# An antibody Fv against a Sphingomonadaceae phage protein

An arginine on a loop near the target's N-terminus reached in between the heavy chain (HC) and light chain (LC) of the starting Fv. The target was a phage protein from Sphingomonadaceae, possibly a single domain of it. All structures and binding outcomes here were predicted, with no experiments behind them.

Target sequence: MKFTIGRFDAATKTVPVTFEADGKMHTRDVNAVLTESGKHDRAATEARVNEVAAGVAHKFALGLLGNSVGEEQA

Starting Fv: VH: EVKLVESGGGLVQPGGSLTLSCATSGFTFRAFDMYWVRQTPEKRLEWVAYINVVNNRAYYSDAVKGRFTISRDNAKNTLFLQMSRLKSEDTAVYYCARDYSYILDYWGQGTSVTVSS VL: DVVMTQTPLSLPVSLGDQASISCRSSQSLVENDGENTLHWYLQKPGQSPKLLIYKASNRASGVPDRFSGSGSGTDFTLKISRVEAEDLGVYFCSQDYDEPAITFGGGTKLEIK

Predicted complex (target, then binder):
């Protein structure tokens, strides 16, 4: 499982993430982790995305998520 | 091979409009956030606009807010910058760039925009 | 707003010299995990910028080990141990601490004496 984390969106407090494995991909928002001061914590957010990745990989295997890599979706 | 190719630049009068295109190939375009970055005649680099992969949420530098619109067509692997109410200070070479892991890892060759009477 | 200051603006060298370029930010660029949101790009003559160093000290793919980045917080340095002709061009530092905004330094032109 490979993922790419995009830029923090302060309005929604999320990061956009693309998950890829076995010729499939899925793109979604993941809730960002913030420091006590409200600053985006990039390392903690990556750790959260890693945990989400396990669920996405399971759903790829079941055929419940994912579009073919390299094809455009309407 | 990742390729980004900008087009649509030219000479335009103040107050005019122009749309830039960035044709991409060699990667899954819809999987990546994208930037427009410009280089002024003084050679300074300035970010212009950013668009994400989810809901196409867009952000703009203060210099261009309300005048420029970034958009993407994932079916055509193409990024756009619609520019309106152009000013002389918008004169620059405009680059599209792929955003990956908090860095701009690939840049196009740029397209030149000149705003002059 | 984060202000990025590069020095010198022009750095004349002879081939084989060591070169050192400074980048200073108006605020700390260090993240909670100790990594810095500071990157270096090289724009060779007639080309677009290309990534050279990311997170202050990590060489991008294909970048020779004569390039090294160092520093943390507000003060950063790019060093070239032995300048070669292909290293000539303009070096830019950048920061993205307050993403998605990106701020670039004013550039340092590395040129032959």
């Amino acid at each position: 499982m490979k993922f790419t984390i995009g830029r923090f969106d302060a309005a929604t407090k999320t990061v956009p993430v693309t998950f890829e494995a076995d010729g499939k991909m899925h793109t979604r928002d993941v809730n960002a982790v913030l420091t006590e001061s409200g600053k985006h914590d990039r390392a903690a957010t990556e750790a959260r995305v890693n945990e989400v990745a396990a669920g996405v990989a399971h759903k790829f295997a079941l055929g419940l998520l994912g579009n073919s890599v390299g094809e455009e979706q309407a | 091979e990742v390729k980004l190719v900008e087009s649509g630049g030219g000479l335009v009068q103040p107050g005019g409009s122009l749309t830039l295109s960035c044709a991409t190939s060699g990667f899954t375009f819809r999987a990546f956030d994208m930037y427009w970055v410009r280089q002024t005649p003084e050679k300074r680099l300035e970010w212009v606009a950013y668009i994400n992969v989810v809901n196409n949420r867009a952000y703009y530098s203060d210099a261009v807010k309300g005048r420029f619109t970034i958009s993407r067509d994932n079916a055509k692997n193409t990024l756009f910058l619609q520019m309106s109410r152009l000013k002389s200070e918008d004169t620059a070479v405009y680059y599209c760039a792929r955003d990956y892991s908090y860095i701009l890892d690939y840049w196009g060759q740029g397209t030149s925009v000149t705003v002059s009477s | 707003d984060v202000v990025m200051t590069q020095t010198p603006l022009s750095l004349p060298v002879s081939l084989g010299d060591q070169a050192s370029i400074s980048c200073r930010s108006s605020q700390s660029l260090v993240e909670n995990d100790g990594e810095n949101t500071l990157h270096w790009y090289l724009q060779k003559p007639g080309q677009s910028p290309k990534l050279l160093i990311y997170k202050a000290s990590n060489r991008a793919s294909g970048v020779p080990d004569r390039f090294s980045g160092s520093g943390s917080g507000t003060d950063f340095t790019l060093k070239i141990s032995r300048v070669e002709a292909e290293d000539l061009g303009v070096y830019f530092c950048s920061q993205d601490y307050d993403e998605p905004a990106i701020t670039f330094g004013g550039g340092t032109k590395l040129e032959i004496k």

Numbering is sequential along each chain, and unprefixed residues in contacts belong to the target. That arginine, target R7, formed salt bridges with HC D99, LC D96 and LC E99. The LC also met target K39 to A43, while the HC covered strand residues including target T4, P16, T18 and M25. This design was the first lead.

## Trial 1: HC Y50K

Against the current lead, HC Y50K lost heavily on predicted affinity. The CDR-H2 tyrosine had rested against R7 and hydrogen-bonded to its backbone, whereas the variant could not be placed reliably on the target. Lysine probably removed a useful aromatic surface while bringing positive charge up to the arginine.

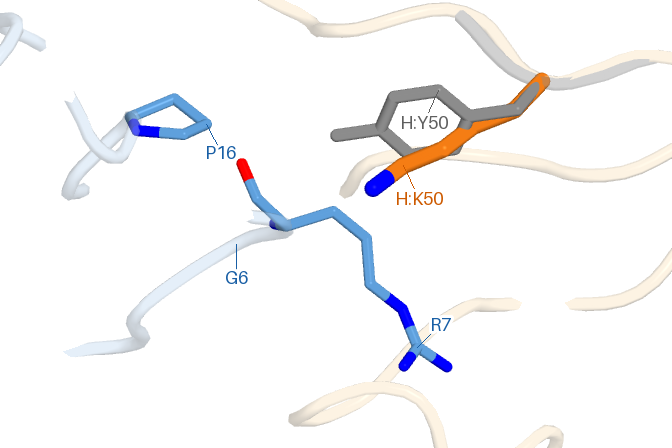
HC Y50K, overlaid on the earlier pose near target G6, R7 and P16, with the old side chain gray, the new one orange and target residues blue. The close-ups each come from a single predicted structure, whose polar contacts are dashed; a bond that most other predictions lack is treated as absent in the text.

## Trial 2: HC A31P/Y35H/I103L

Predicted affinity after HC A31P/Y35H/I103L was essentially unchanged, so the lead stayed. HC P31 still touched T18 but lacked alanine's backbone hydrogen bond to it. HC H35 packed against R7 where tyrosine had hydrogen-bonded, and HC L103 only grazed R7, as isoleucine had. LC E99 shifted its packing from R7 to R42 and lost its R7 salt bridge. Gains and losses may have cancelled.

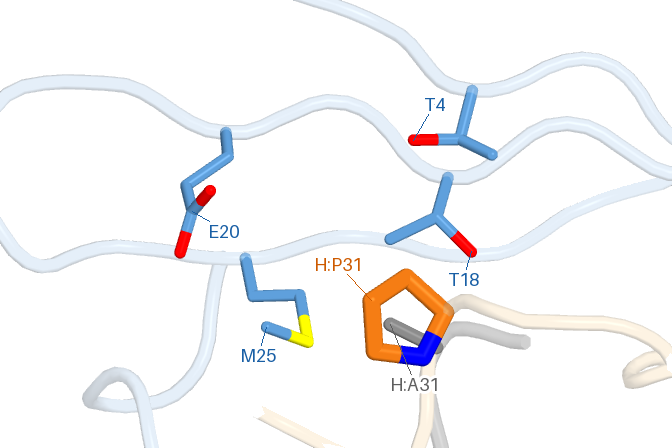
HC A31P beside target T4, T18, E20 and M25.

## Trial 3: HC F32Y/N52S and LC Y97T

Computed binding strength for HC F32Y/N52S with LC Y97T was higher than for the current lead, and all three mutations were carried forward. In CDR-H1, phenylalanine had only brushed T4; tyrosine packed against it and added a hydrogen bond to K2, a plausible benefit of the hydroxyl. HC S52 largely withdrew from P16, and LC T97 gave up tyrosine's packing and backbone hydrogen bond with K39. The trial could not apportion the credit.

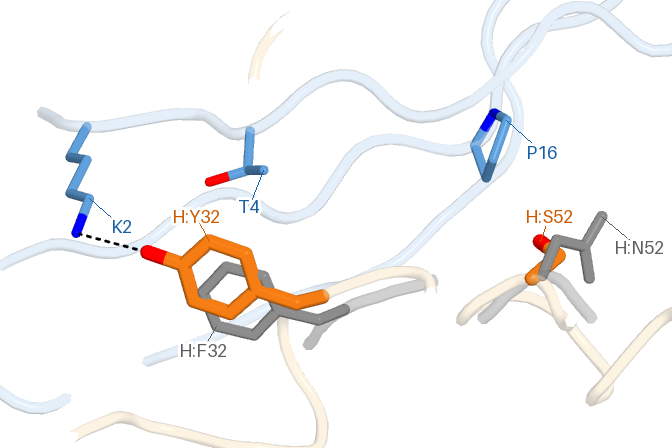
HC F32Y/N52S with target K2, T4 and P16.

## Trial 4: HC A31Y/V54Q and LC P100K

The model estimated that HC A31Y/V54Q with LC P100K sharply diminished binding. HC A31 had sat against T18, HC V54 against P16, R28 and D29, and LC P100 against R7. No dependable binding geometry emerged for the variant. Crowding at T18, lost hydrophobic packing at P16 or a lysine beside R7 could each have contributed.

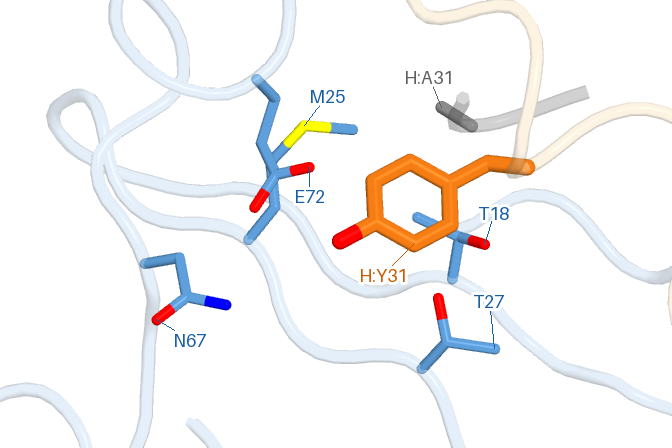
HC A31Y near target T18, M25 and T27.

## Trial 5: LC E99L

Placed in the current lead, LC E99L was predicted to be strongly unfavorable to binding. This CDR-L3 glutamate had formed a salt bridge with R42, hydrogen-bonded to H40 and the F8 backbone, and packed against R7. With leucine, the complex could not be modelled confidently. The carboxylate apparently tied two target segments together through polar interactions that a hydrocarbon cannot supply.

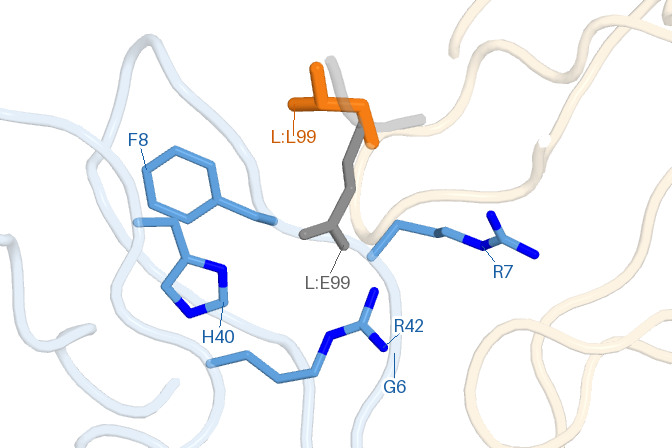
LC E99L among target R7, F8, H40 and R42.

## Trial 6: HC S52I/Y102F and LC D96E

The variant combining HC S52I/Y102F and LC D96E fell far behind the current lead on predicted affinity, and its position on the target was uncertain. HC Y102 had packed against both R7 and R42, and LC D96 had formed salt bridges with both. Losing a hydroxyl or lengthening an acid may have disturbed this closely fitted site, although the bulkier HC I52 near P16 could also have been responsible.

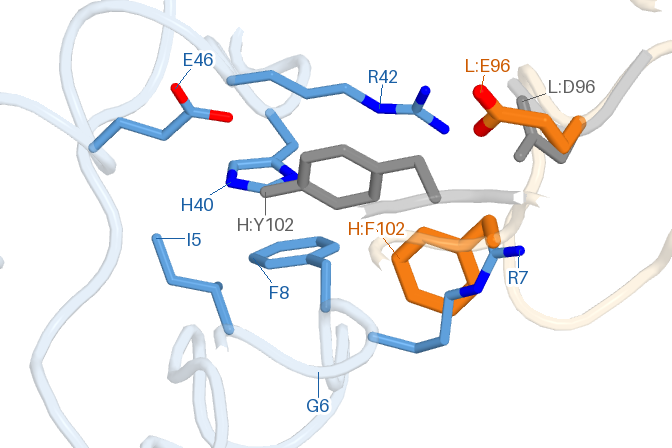
HC Y102F and LC D96E, overlaid on the earlier pose around target R7, F8, H40 and R42.

## Trial 7: HC S52M/Y102D and LC E99Q

Modelled affinity after HC S52M/Y102D with LC E99Q was greatly reduced, with no trustworthy pose. Aspartate removed the ring that had lain against both arginines, glutamine neutralized the partner of R42, and methionine added bulk near P16. The result fitted a need for charge at LC 99 but did not isolate it.

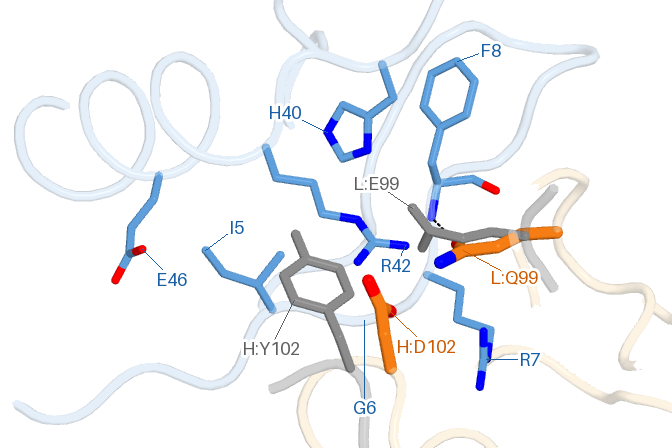
LC E99Q and HC Y102D around target R7, F8, H40 and R42.

## Trial 8: HC R30Y/V53T and LC N32Y

Predicted binding for HC R30Y/V53T with LC N32Y was far weaker than for the current lead. HC Y30 kept arginine's contact with M25 but lost those with E72 and the S68 backbone. HC T53 only skimmed T27, where valine had packed. LC Y32 lay against T35 and D41 without asparagine's hydrogen bond to D41. These lost hydrogen bonds and looser packing may together have cost the design.

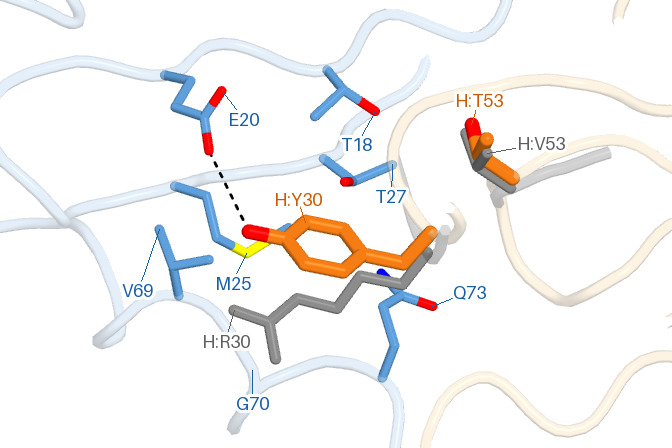
HC R30Y/V53T near target T18, M25, T27 and V69.

## Trial 9: HC A31G

The model estimated that HC A31G boosted binding, and the variant became the lead. Glycine kept the backbone hydrogen bond to T18 while giving up the methyl group's packing. Elsewhere, HC R57 gained packing against D9, while HC Y32 and HC D99 lost theirs against T4 and R7. These contacts did not clearly explain the gain; glycine may have let CDR-H1 settle more comfortably against the strands.

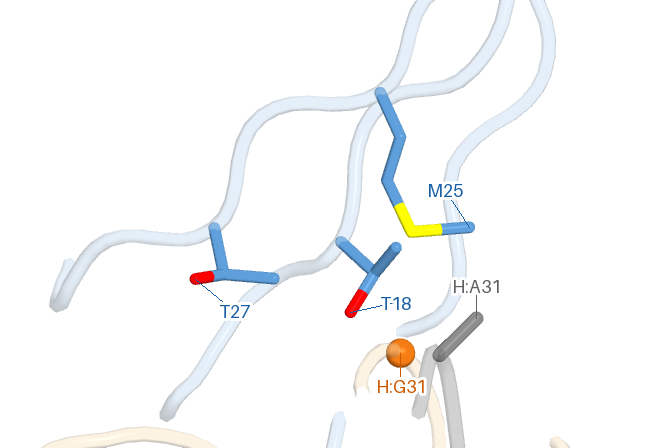
HC A31G facing target T18, M25 and T27.

## Trial 10: HC G31A/S52D and LC T37A

In the current lead, HC G31A/S52D with LC T37A was computed to be unfavorable to binding. Alanine restored packing at T18 but undid the previous improvement. HC D52 pressed a charged group against the nonpolar P16, and LC A37 lost most of threonine's contact with R42. The reversion alone might have accounted for the decline.

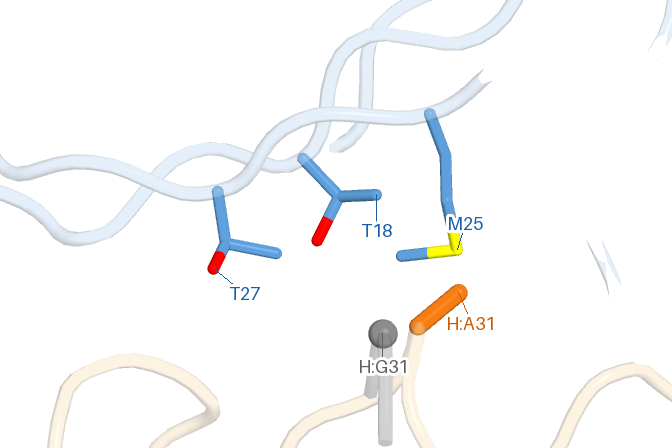
HC G31A in trial 10, beside target T18, M25 and T27.

## Trial 11: HC G31A/S52N and LC T97Y

Against the current lead, HC G31A/S52N with LC T97Y lost on predicted affinity. These reversions restored packing against T18, P16 and K39, respectively, along with the backbone hydrogen bond to K39. Meanwhile, LC E99 regained its R7 salt bridge but lost its hydrogen bond to the F8 backbone. Recovering contacts at the mutated positions was evidently not enough.

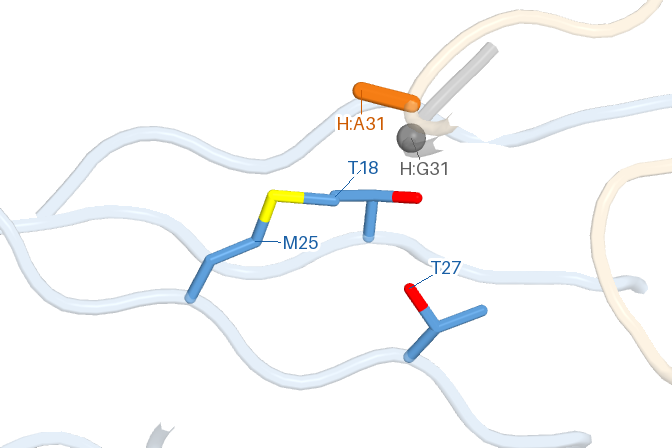
HC G31A in trial 11, beside target T18, M25 and T27.

## Trial 12: HC G31A/S101Y and LC T97Y

Expected affinity after HC G31A/S101Y with LC T97Y was reduced. In CDR-H3, serine had scarcely reached T4 and I5; tyrosine packed against both and hydrogen-bonded to the F3 backbone. LC Y97 recovered K39, but HC A31 touched T18 without the backbone hydrogen bond, and CDR-H2 lost packing along T27 to D29. With alanine back at HC 31, the effect of HC Y101 itself remained unresolved.

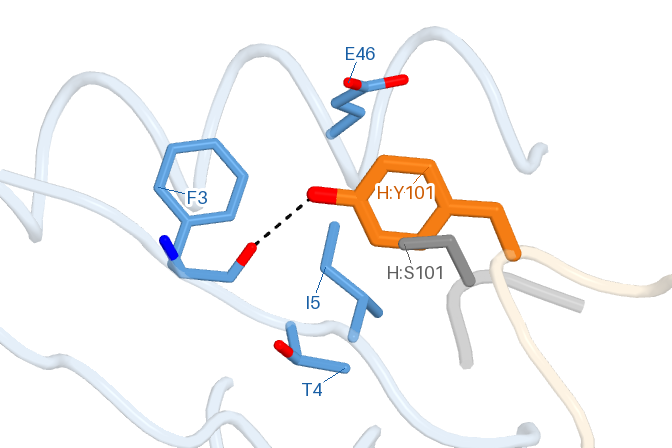
HC S101Y alongside target F3, T4 and I5.

## Trial 13: HC N56G/I103V and LC D33N

Modelled binding strength for HC N56G/I103V with LC D33N exceeded that of the current lead, and all three mutations were kept. Their own contacts hardly changed: HC 56 had no stable partner, HC 103 still grazed R7, and LC 33 still packed against A43. Elsewhere, HC Y32, HC D33 and HC V53 gained packing against T4, G6 and P16, while HC Y50 lost its hydrogen bond to R7. The benefit may have been indirect, through loop shape or removal of a negative charge near D41.

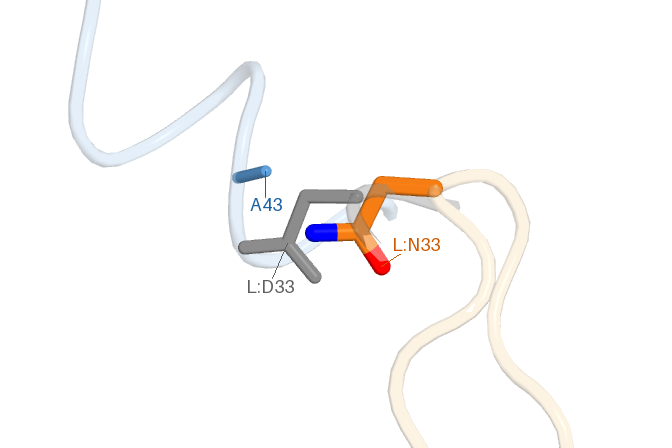
LC D33N next to target A43.

## Trial 14: HC Y102E

The model estimated that HC Y102E greatly weakened binding. Glutamate kept the backbone hydrogen bond to R7 and the packing against R42, even adding a salt bridge there, but lost the ring's packing against R7. The new packing at T4, G6 and P16 also disappeared. Another acid, in a site already rich in them, apparently could not replace the tyrosine.

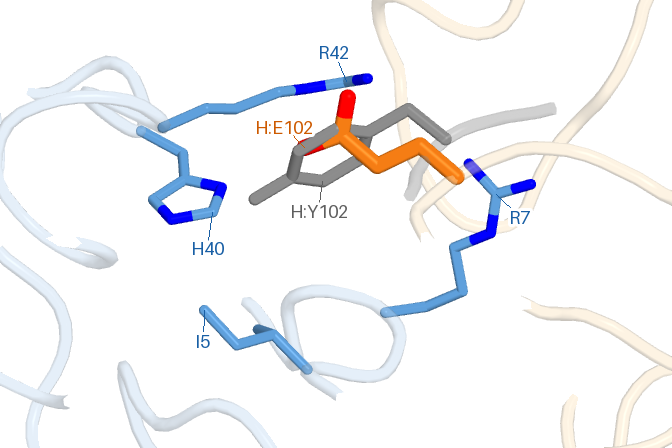
HC Y102E among target I5, R7, H40 and R42.

## Trial 15: HC G31P/Y35T/Y100R

Introduced into the current lead, HC G31P/Y35T/Y100R was predicted to be unfavorable to binding. Glycine had by then only light contact with the target, whereas proline reached M25 and made a backbone hydrogen bond to T18. HC T35 lost tyrosine's hydrogen bond to R7, probably being too short, and HC R100 exchanged aromatic packing on T4 for a hydrogen bond. Their individual effects could not be separated.

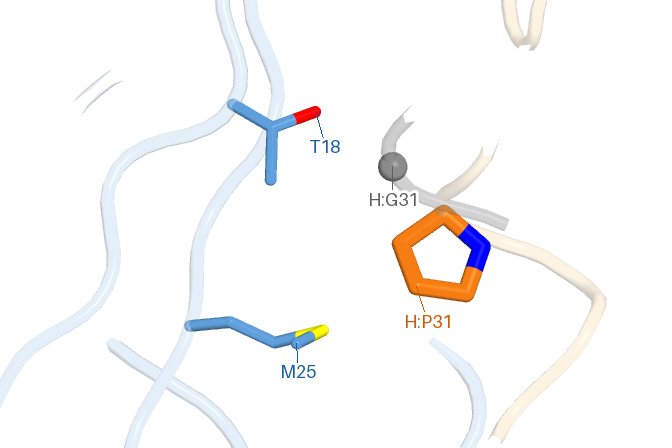
HC G31P beside target T18 and M25.

## The final design and what the target favors

The best design came from trial 13. It carried HC A31G/F32Y/N52S/N56G/I103V and LC D33N/Y97T, had a confidently modelled interface, and was predicted to bind far better than the starting Fv.

Final Fv: VH: EVKLVESGGGLVQPGGSLTLSCATSGFTFRGYDMYWVRQTPEKRLEWVAYISVVNGRAYYSDAVKGRFTISRDNAKNTLFLQMSRLKSEDTAVYYCARDYSYVLDYWGQGTSVTVSS VL: DVVMTQTPLSLPVSLGDQASISCRSSQSLVENNGENTLHWYLQKPGQSPKLLIYKASNRASGVPDRFSGSGSGTDFTLKISRVEAEDLGVYFCSQDTDEPAITFGGGTKLEIK

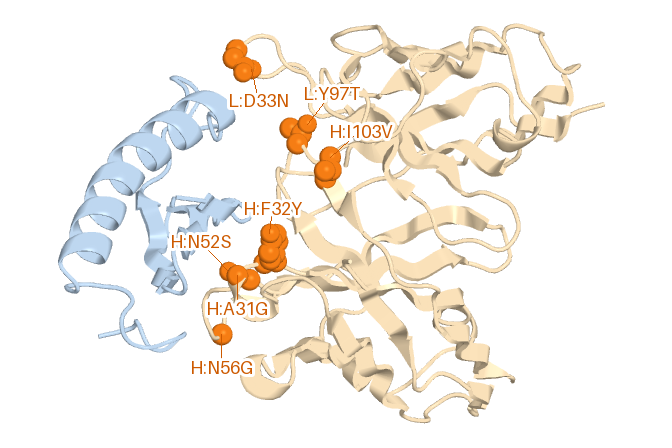
The final complex, with the target pale blue, the Fv pale orange and side chains that differ from the start as orange spheres.

The predictions favored surrounding target R7 and R42 with both acids and aromatic rings. HC D99, LC D96 and LC E99 supplied the salt bridges, while HC Y35, HC Y50 and HC Y102 supplied packing or hydrogen bonds. Single mutations gave the firmest support to glutamate at LC 99 and tyrosine at HC 50 and HC 102.

Along the target's strands, the predictions favored glycine over alanine at HC 31. The best design also had HC Y32 reaching K2 and T4, and valines at HC 53 and HC 54 against P16. HC R57 paired with D9 and D29, and LC N32 hydrogen-bonded to D41, although none of these roles was tested alone.

The predictions argued against positive charge beside target R7, a hydrophobic residue at LC 99, and an acid in place of HC Y102. Extra contacts were an unreliable guide: the favored designs kept the arginine site largely intact and mostly used smaller side chains around its edges.